# Designing a minibinder for a Myxococcota methyltransferase domain

The target is a Myxococcota methylated-DNA-[protein]-cysteine S-methyltransferase DNA binding domain-containing protein.

Target sequence: MTPLAHEIYRQLLRHIRANKHSITYAELAAAVSKKLPTHQRSTTFHAALGEVTAACRAAELPCLPAIVWSAAAHRPSSGYYSIAHPRARTEKSQLEAWEREHASVVRDTARFPPTL

Starting binder sequence: SELEITFRIADELQFIKDVLANRIQALEKAGDDGGELKAAKKMFKEASKEQNKFAKLEEKLIKEAFRRNQ

This is the structural model for those sequences.
Amino acid sequence: MTPLAHEIYRQLLRHIRANKHSITYAELAAAVSKKLPTHQRSTTFHAALGEVTAACRAAELPCLPAIVWSAAAHRPSSGYYSIAHPRARTEKSQLEAWEREHASVVRDTARFPPTL
Amino acid sequence: SELEITFRIADELQFIKDVLANRIQALEKAGDDGGELKAAKKMFKEASKEQNKFAKLEEKLIKEAFRRNQ
Repeated sequence: MTPLAHEIYRQLLRHIRANKHSITYAELAAAVSKKLPTHQRSTTFHAALGEVTAACRAAELPCLPAIVWSAAAHRPSSGYYSIAHPRARTEKSQLEAWEREHASVVRDTARFPPTL
Repeated sequence: SELEITFRIADELQFIKDVLANRIQALEKAGDDGGELKAAKKMFKEASKEQNKFAKLEEKLIKEAFRRNQ
């Protein structure tokens, strides 16, 4: 994973280890910005978040980025769904898939290693 | 701000690419392999090239903003 993706993973893991089960894209980008240049709207930020999603899937872990959502849209971005739930094509199926994945992240918090 | 303008331009380019992708799909579904399909694909490639240029500008501006806030 890129350095930006590693920092995103660290921040998300720190968040769920603190029993905080959701974070917005803006809040995540702000936390990461303390160490690395990024912005919630940038292509590289979302690409790096996608790297974390793919890495979790490859490691047979719940997709940790399921805890990240848009405050404006009240759901994860399309980029999340394209990687985590590519067969979920309707709004209903996407919300159901997201809810299941989020629950798995919360349930399996202890399974996430310090680094991927 | 300059950064906000770049994000707006990126949105416009993505909209153009989405329109072109739908047109390409419709032309392919209709069995069209002529000039309109070729032109639509070329325009999609040019839009992607412009989008890449603005992605690089975004990264430069983000790095500058980061430096100013250190």

All structures here are computer models, and the effects on binding are predicted from them rather than measured.

## Around target P37 and R41

Trial 1. Binder F66, on the second helix, rests against target K35, L36 and P37. Can you tell me whether F66L improves or worsens binding?

Prediction: It worsens it greatly. The model cannot place the variant on the target with confidence. Leucine is hydrophobic but branched, so the flat shape of the ring may be what matters. The starting design remains the parent sequence, the best so far and the basis for the next trial.

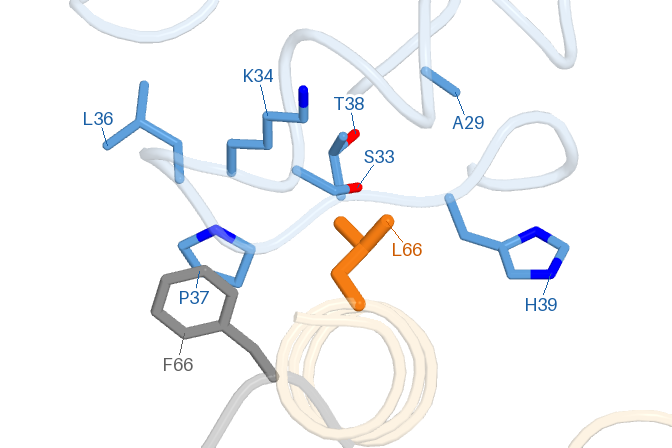
F66L laid onto the parent's pose near target L36 and P37, with the old side chain gray, the new one orange and target residues blue. Dashes in these pictures mark polar contacts in a single prediction; the text goes by what most predictions agree on, which may be fewer bonds.

Trial 2. Binder Q51, also on the second helix, makes no consistent contact with the target. How would you tag the Q51K variant: better, worse or tie?

Prediction: Tie. Lysine finds no lasting partner either, which probably explains why the added charge matters so little. The parent sequence is unchanged.

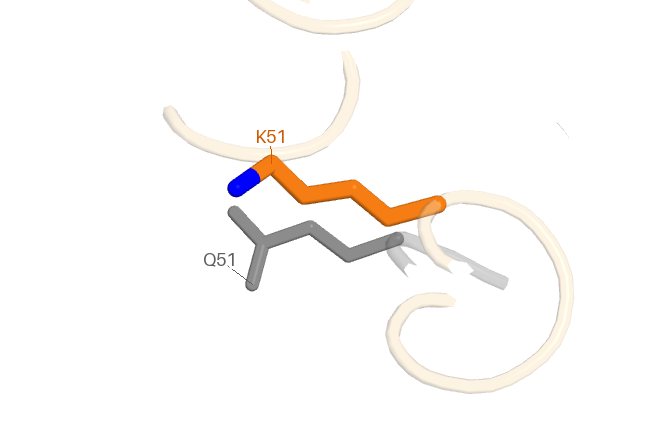
Q51K, with no target residue close enough to be drawn.

Trial 3. Binder D11, on the first helix, forms a salt bridge with target R41. If the binder carried D11E, would its binding get stronger?

Prediction: Yes, much stronger. E11 keeps the salt bridge, and other contacts appear: binder E4 also pairs with R41, binder F7 meets target S42, and binder D18 hydrogen-bonds to target S78. Glutamate offers the same charge with one more methylene of reach, which may let the helix settle into a better position. D11E enters the parent sequence.

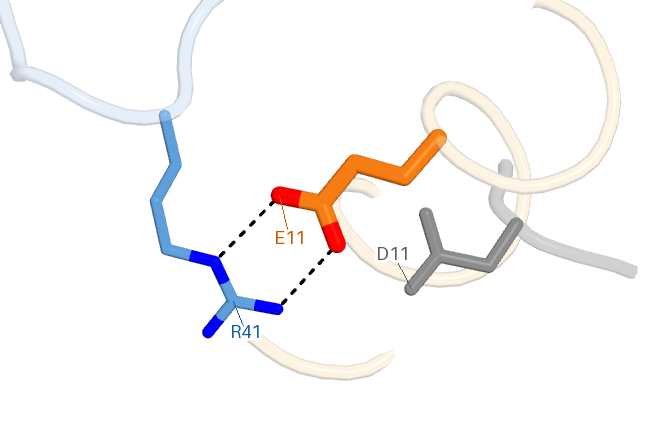
D11E beside target R41.

Trial 4. Binder E11 pairs with target R41, binder A55 touches target T43, and binder F66 covers target K35, L36 and P37. True or false: combining E11R, A55R and F66W would cost the binder some of its binding.

Prediction: True, much of it is lost. R55 still touches T43, and W66 keeps the old contacts while hydrogen-bonding to the backbone of target S33 and L36. However, R11 has no stable partner and the binder shifts, separating its D18, Q51 and E59 from target S78, T43 and T44, respectively. Placing a positive charge opposite R41 is a plausible cause, though no substitution is isolated here. None is kept.

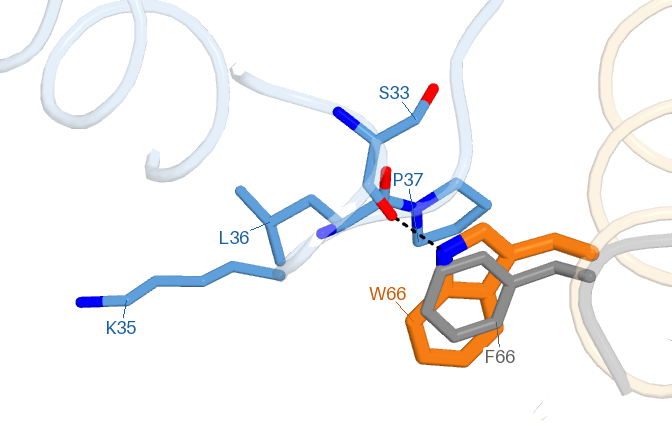
F66W beside target S33, K35, L36 and P37.

Trial 5. Binder D18 hydrogen-bonds to target S78, while binder K63 and F66 both lie against target P37. Which label fits D18R, K63V and F66L together: beneficial, detrimental or neutral?

Prediction: Detrimental, severely so. No reliable binding arrangement emerges. F66L was damaging alone in the starting design and may be enough to explain this, leaving the effects of the other two unknown. The parent sequence stands.

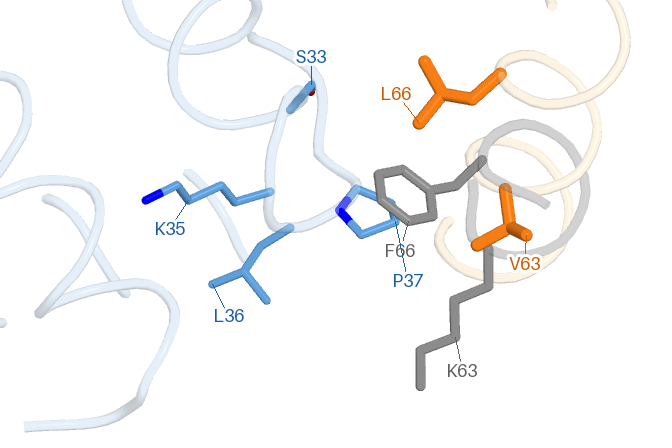
F66L and K63V near target S33, K35, L36 and P37.

Trial 6. Binder I62, on the second helix, nestles against target P37, T38 and H39. Does I62T improve or worsen binding?

Prediction: It worsens it sharply. T62 still touches P37 and T38 but no longer reaches H39. Threonine is smaller and more polar, so this loop probably needs isoleucine's fuller hydrophobic surface. I62 is retained.

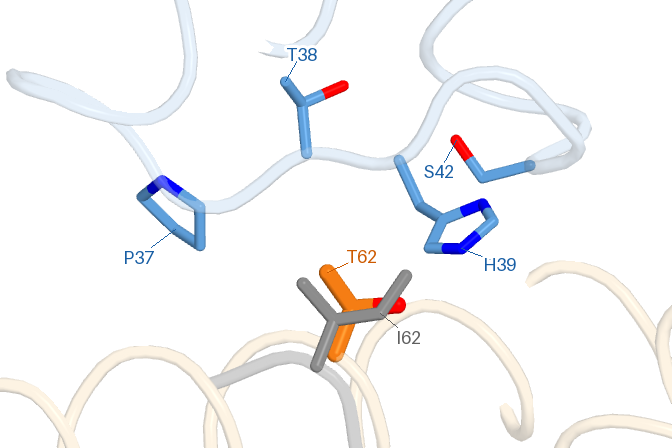
I62T beside target P37, T38, H39 and S42.

## Target T43, R89 and the earlier contact sites

Trial 7. On the binder's first helix, A10 grazes target T43 and Q25 leans on target R89. On its second, E58 touches target S42 and hydrogen-bonds to T43, including its backbone. Is the variant with A10G, Q25S and E58D better, worse or tied?

Prediction: Far worse. The model finds no convincing placement. All three residues become smaller: glycine can destabilize a helix, serine has less surface to offer, and aspartate may fall short of T43. Their effects cannot be separated, and the variant is dropped.

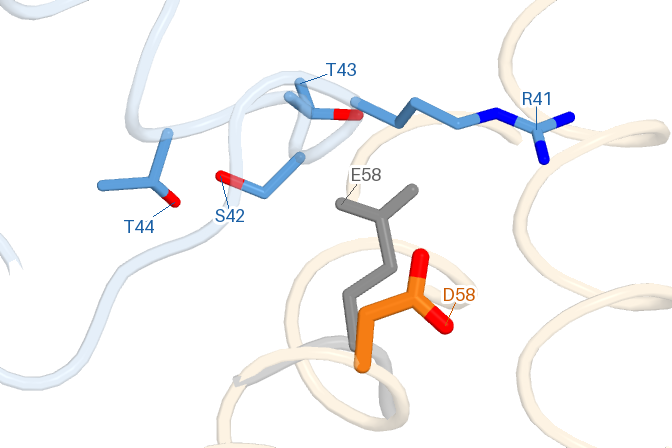
E58D laid onto the parent's pose near target R41, S42, T43 and T44.

Trial 8. Binder Q25 lies against target R89. Would binding get stronger with Q25F alone?

Prediction: Yes, it gets stronger. F25 contacts target R87 as well as R89. An aromatic ring can lie along an arginine's hydrocarbon stem or face its charged tip, which may explain why it suits this loop. Q25F joins D11E in the parent sequence.

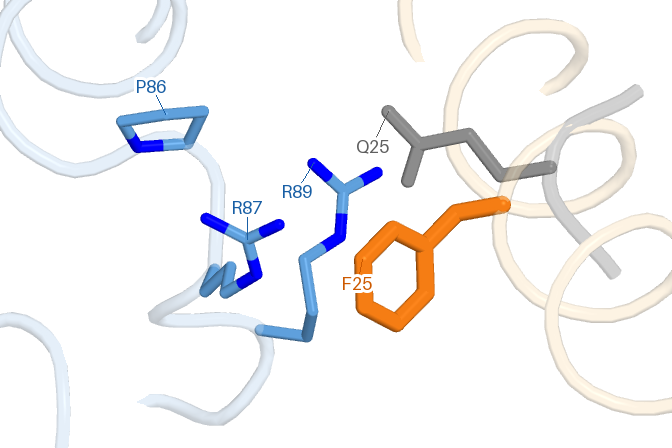
Q25F beside target P86, R87 and R89.

Trial 9. Binder E11 makes a salt bridge with target R41. True or false: E11L would weaken binding.

Prediction: True, and by a wide margin. The variant has no dependable docked position. Leucine cannot form a salt bridge, so the result suggests that this position needs its negative charge, in line with the earlier arginine variant. E11 stays.

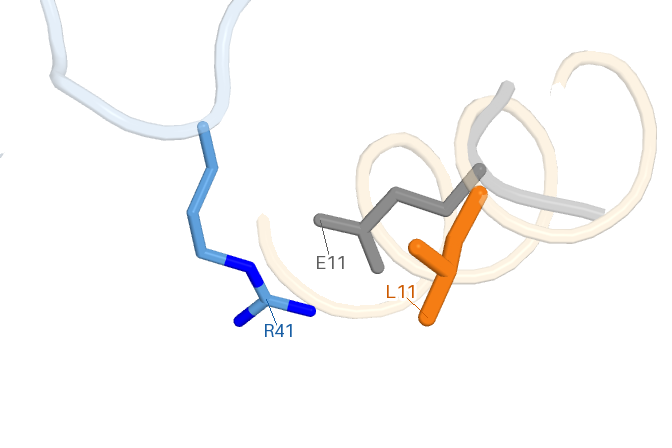
E11L laid onto the parent's pose beside target R41.

Trial 10. In the present parent sequence, binder F66 touches target L36 and P37. Would you label F66H beneficial, detrimental or neutral?

Prediction: Neutral. H66 touches only P37, and binder K63 loses its own contact with that proline, yet there is little apparent cost. Histidine keeps a flat aromatic ring, which leucine lacks, so a ring against the proline may matter more than hydrophobicity alone. The parent sequence keeps F66.

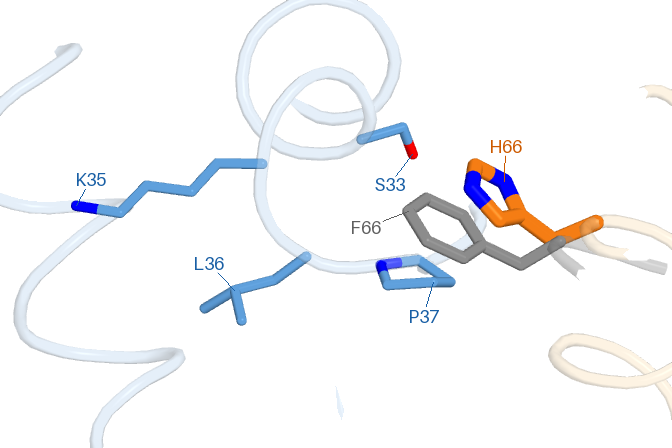
F66H near target S33, K35, L36 and P37.

## Along the binder's first helix

Trial 11. Binder F7 sits against target H39, R41 and S42. Can you tell whether F7L improves or worsens binding?

Prediction: Neither; it looks neutral. L7 reaches the same residues, although binder E59 loses a hydrogen bond to target T44. This position seems to need hydrophobic bulk without requiring a ring. F7 remains in the parent sequence.

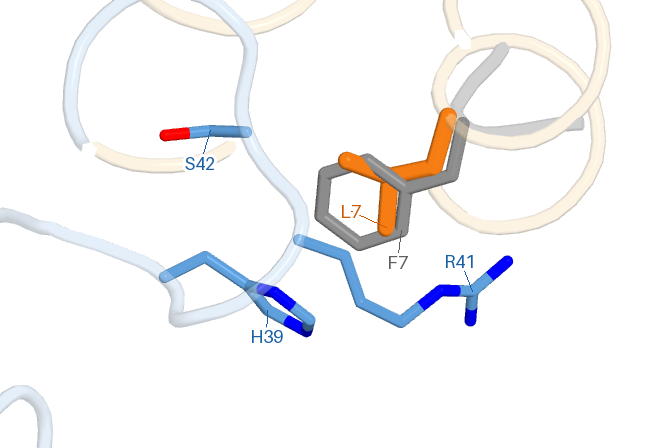
F7L beside target H39, R41 and S42.

Trial 12. Binder F7 contacts target H39, R41 and S42, binder F25 contacts target R87 and R89, and binder E58 touches S42 and hydrogen-bonds to target T43. Which tag fits F7I, F25E and E58S together: better, worse or tie?

Prediction: Worse, by a long way. The model cannot settle on a trustworthy complex. Serine may be too short to replace E58, and position 25 loses its ring, but the damage cannot be assigned to one substitution. All three are discarded.

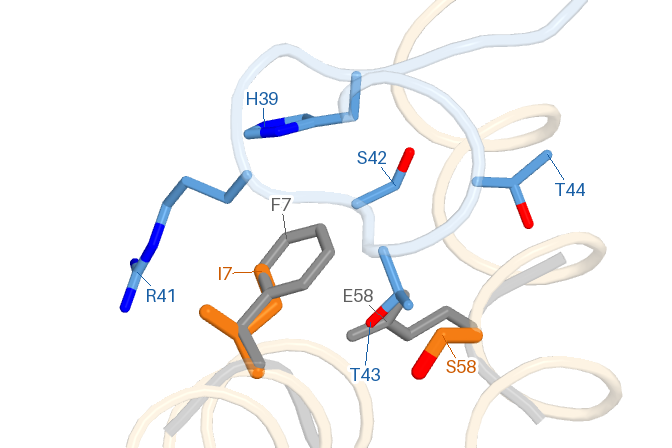
F7I and E58S laid onto the parent's pose near target H39, R41, S42 and T43.

Trial 13. Binder D18 hydrogen-bonds to target S78. If the binder carried D18M, would it bind more strongly?

Prediction: No, it would be much weaker. M18 touches S78, but the hydrogen bond is gone. A carboxylate is a good partner for a serine, and nonpolar contact apparently cannot replace it. D18 is kept.

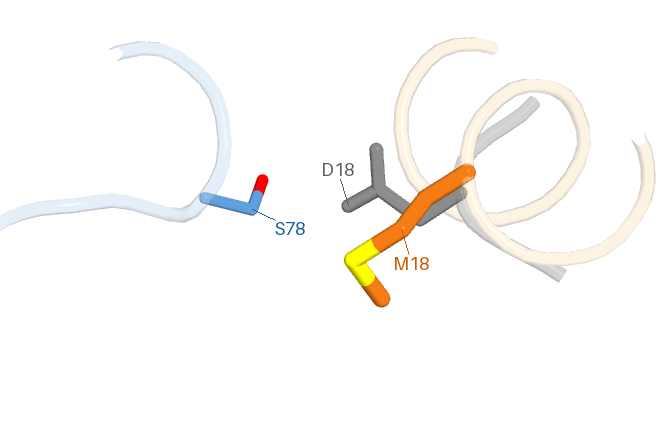
D18M beside target S78.

Trial 14. Binder F25 rests on target R87 and R89. True or false: F25L would give up some binding.

Prediction: True, binding is lost. L25 touches R89 but not R87, and binder N22 loses its hydrogen bond to R89. Like the original glutamine, leucine seems to lack the broad face needed to span both arginines. The parent sequence is unchanged.

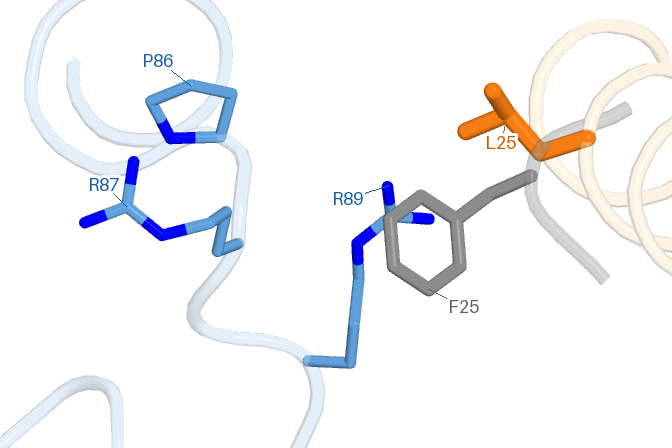
F25L near target P86, R87 and R89.

Trial 15. Binder E4 forms a salt bridge with target R41, binder F7 meets target H39, R41 and S42, and binder F25 meets target R87 and R89. Is the combination of E4R, F7L and F25M beneficial, detrimental or neutral?

Prediction: Strongly detrimental. L7 preserves its contacts, but R4 has no lasting partner and M25 reaches only R89. Binder Q51 also leaves target T43, and binder E59 loses its hydrogen bond to target T44. Since F7L was neutral alone, the likelier causes are the charge reversal near R41, the missing ring at 25, or both. Nothing is carried forward.

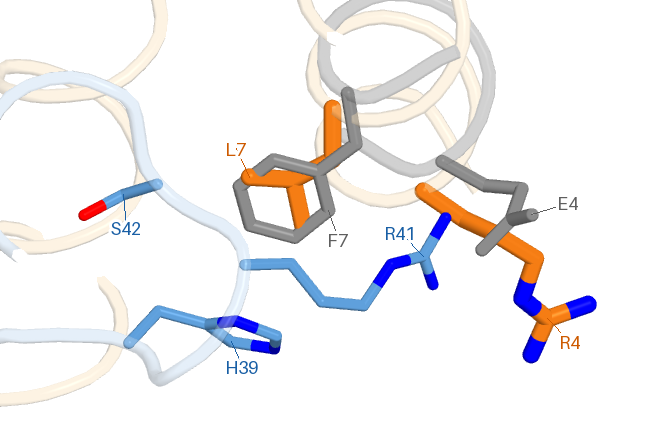
F7L and E4R near target H39, R41 and S42.

## The H39 to T44 stretch and target R89

Trial 16. Binder F7 lies against target H39, R41 and S42, binder A10 brushes target T43, and binder E58 touches S42 and hydrogen-bonds to T43. Do F7Y, A10W and E58V together improve or worsen binding?

Prediction: They worsen it greatly. The binder's position on the target becomes uncertain. Valine's side chain cannot make hydrogen bonds, and tryptophan may crowd the space alanine occupied, but neither explanation is tested separately. The parent sequence stays as it is.

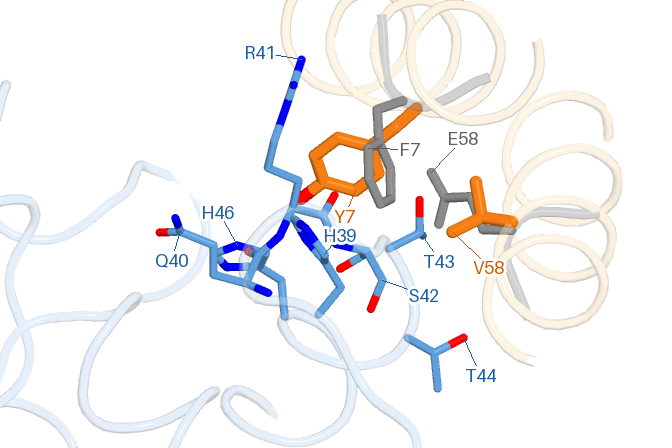
F7Y and E58V laid onto the parent's pose near target H39, R41, S42, T43 and T44.

Trial 17. Binder R8 only skims target R41, the backbone of binder A21 hydrogen-bonds to target R89, and binder F66 touches target L36 and P37. How would you tag R8H with A21L and F66L: better, worse or tie?

Prediction: Much worse. No well-supported complex is found, as with the other variants carrying F66L. That substitution could account for the loss, so little is learned about R8H or A21L. The variant is set aside.

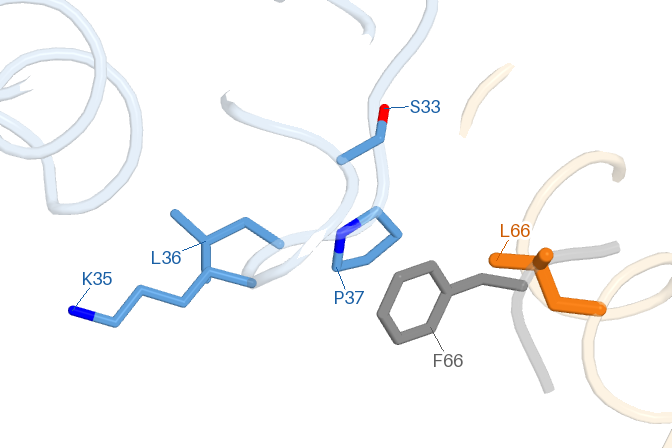
F66L laid onto the parent's pose near target S33, K35, L36 and P37.

Trial 18. Binder F7 contacts target H39, R41 and S42, binder A21 bonds through its backbone to target R89, and binder Q51 touches target T43. Would F7L, A21D and Q51K together strengthen binding?

Prediction: Yes, it gets stronger. L7 and K51 keep the existing contacts, while D21 forms a salt bridge with R89. That charge pair is the likeliest source of the gain, since F7L and Q51K were each neutral alone. However, A21D is not isolated, and Q51K was tested when position 51 had no consistent contact. All three enter the parent sequence.

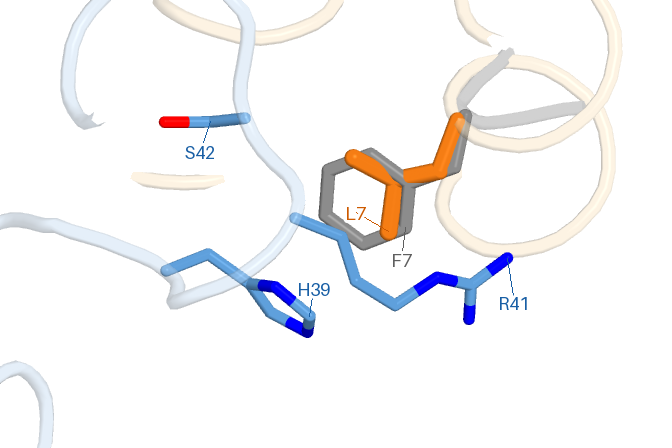
F7L beside target H39, R41 and S42.

Trial 19. Binder E4 pairs with target R41. True or false: E4D would cost the binder some of its binding.

Prediction: False; binding is about the same. D4 keeps the salt bridge, suggesting that length matters less here than at position 11. The parent sequence retains E4.

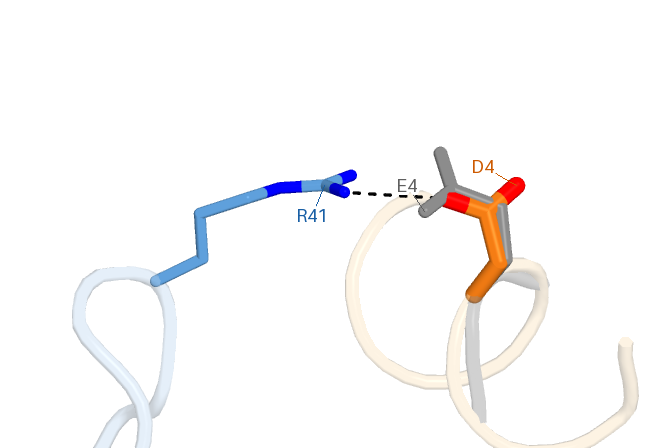
E4D beside target R41.

## The interface as a whole

The best design overall comes from trial 18 and carries F7L, D11E, A21D, Q25F and Q51K. Its interface is modelled with confidence, and it is predicted to bind far better than the starting design.

Final binder sequence: SELEITLRIAEELQFIKDVLDNRIFALEKAGDDGGELKAAKKMFKEASKEKNKFAKLEEKLIKEAFRRNQ

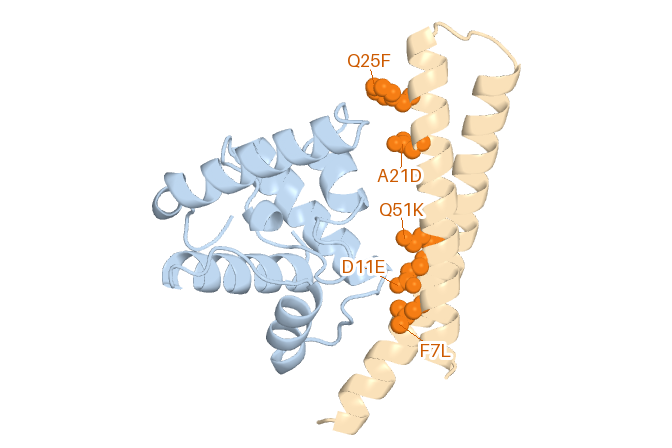
The final complex, with the target pale blue, the binder pale orange and side chains that differ from the start shown as orange spheres.

On the binder's first helix, the predictions favor acidic side chains facing the target's arginines. Target R41 pairs with binder position 11, where glutamate is much preferred to aspartate, and with position 4, where either acid serves. Between them, position 7 accepts phenylalanine or leucine. Binder D18 supplies a hydrogen bond to target S78. Farther along, the aromatic F25 spans target R87 and R89, supported by N22 and probably by the D21 salt bridge.

On the second helix, the predictions favor the hydrophobic I62 against target P37, T38 and H39, and a flat ring at 66, either phenylalanine or histidine, beside P37. Binder E58 and E59 hydrogen-bond to target T43 and T44 and seem worth preserving, although E58 was changed only in combinations and E59 never was.

The predictions disfavor leucine at binder positions 11, 25 and 66, methionine at 18 and threonine at 62. Arginine at 4 or 11, opposite target R41, also looks best avoided, though that evidence comes only from combined substitutions.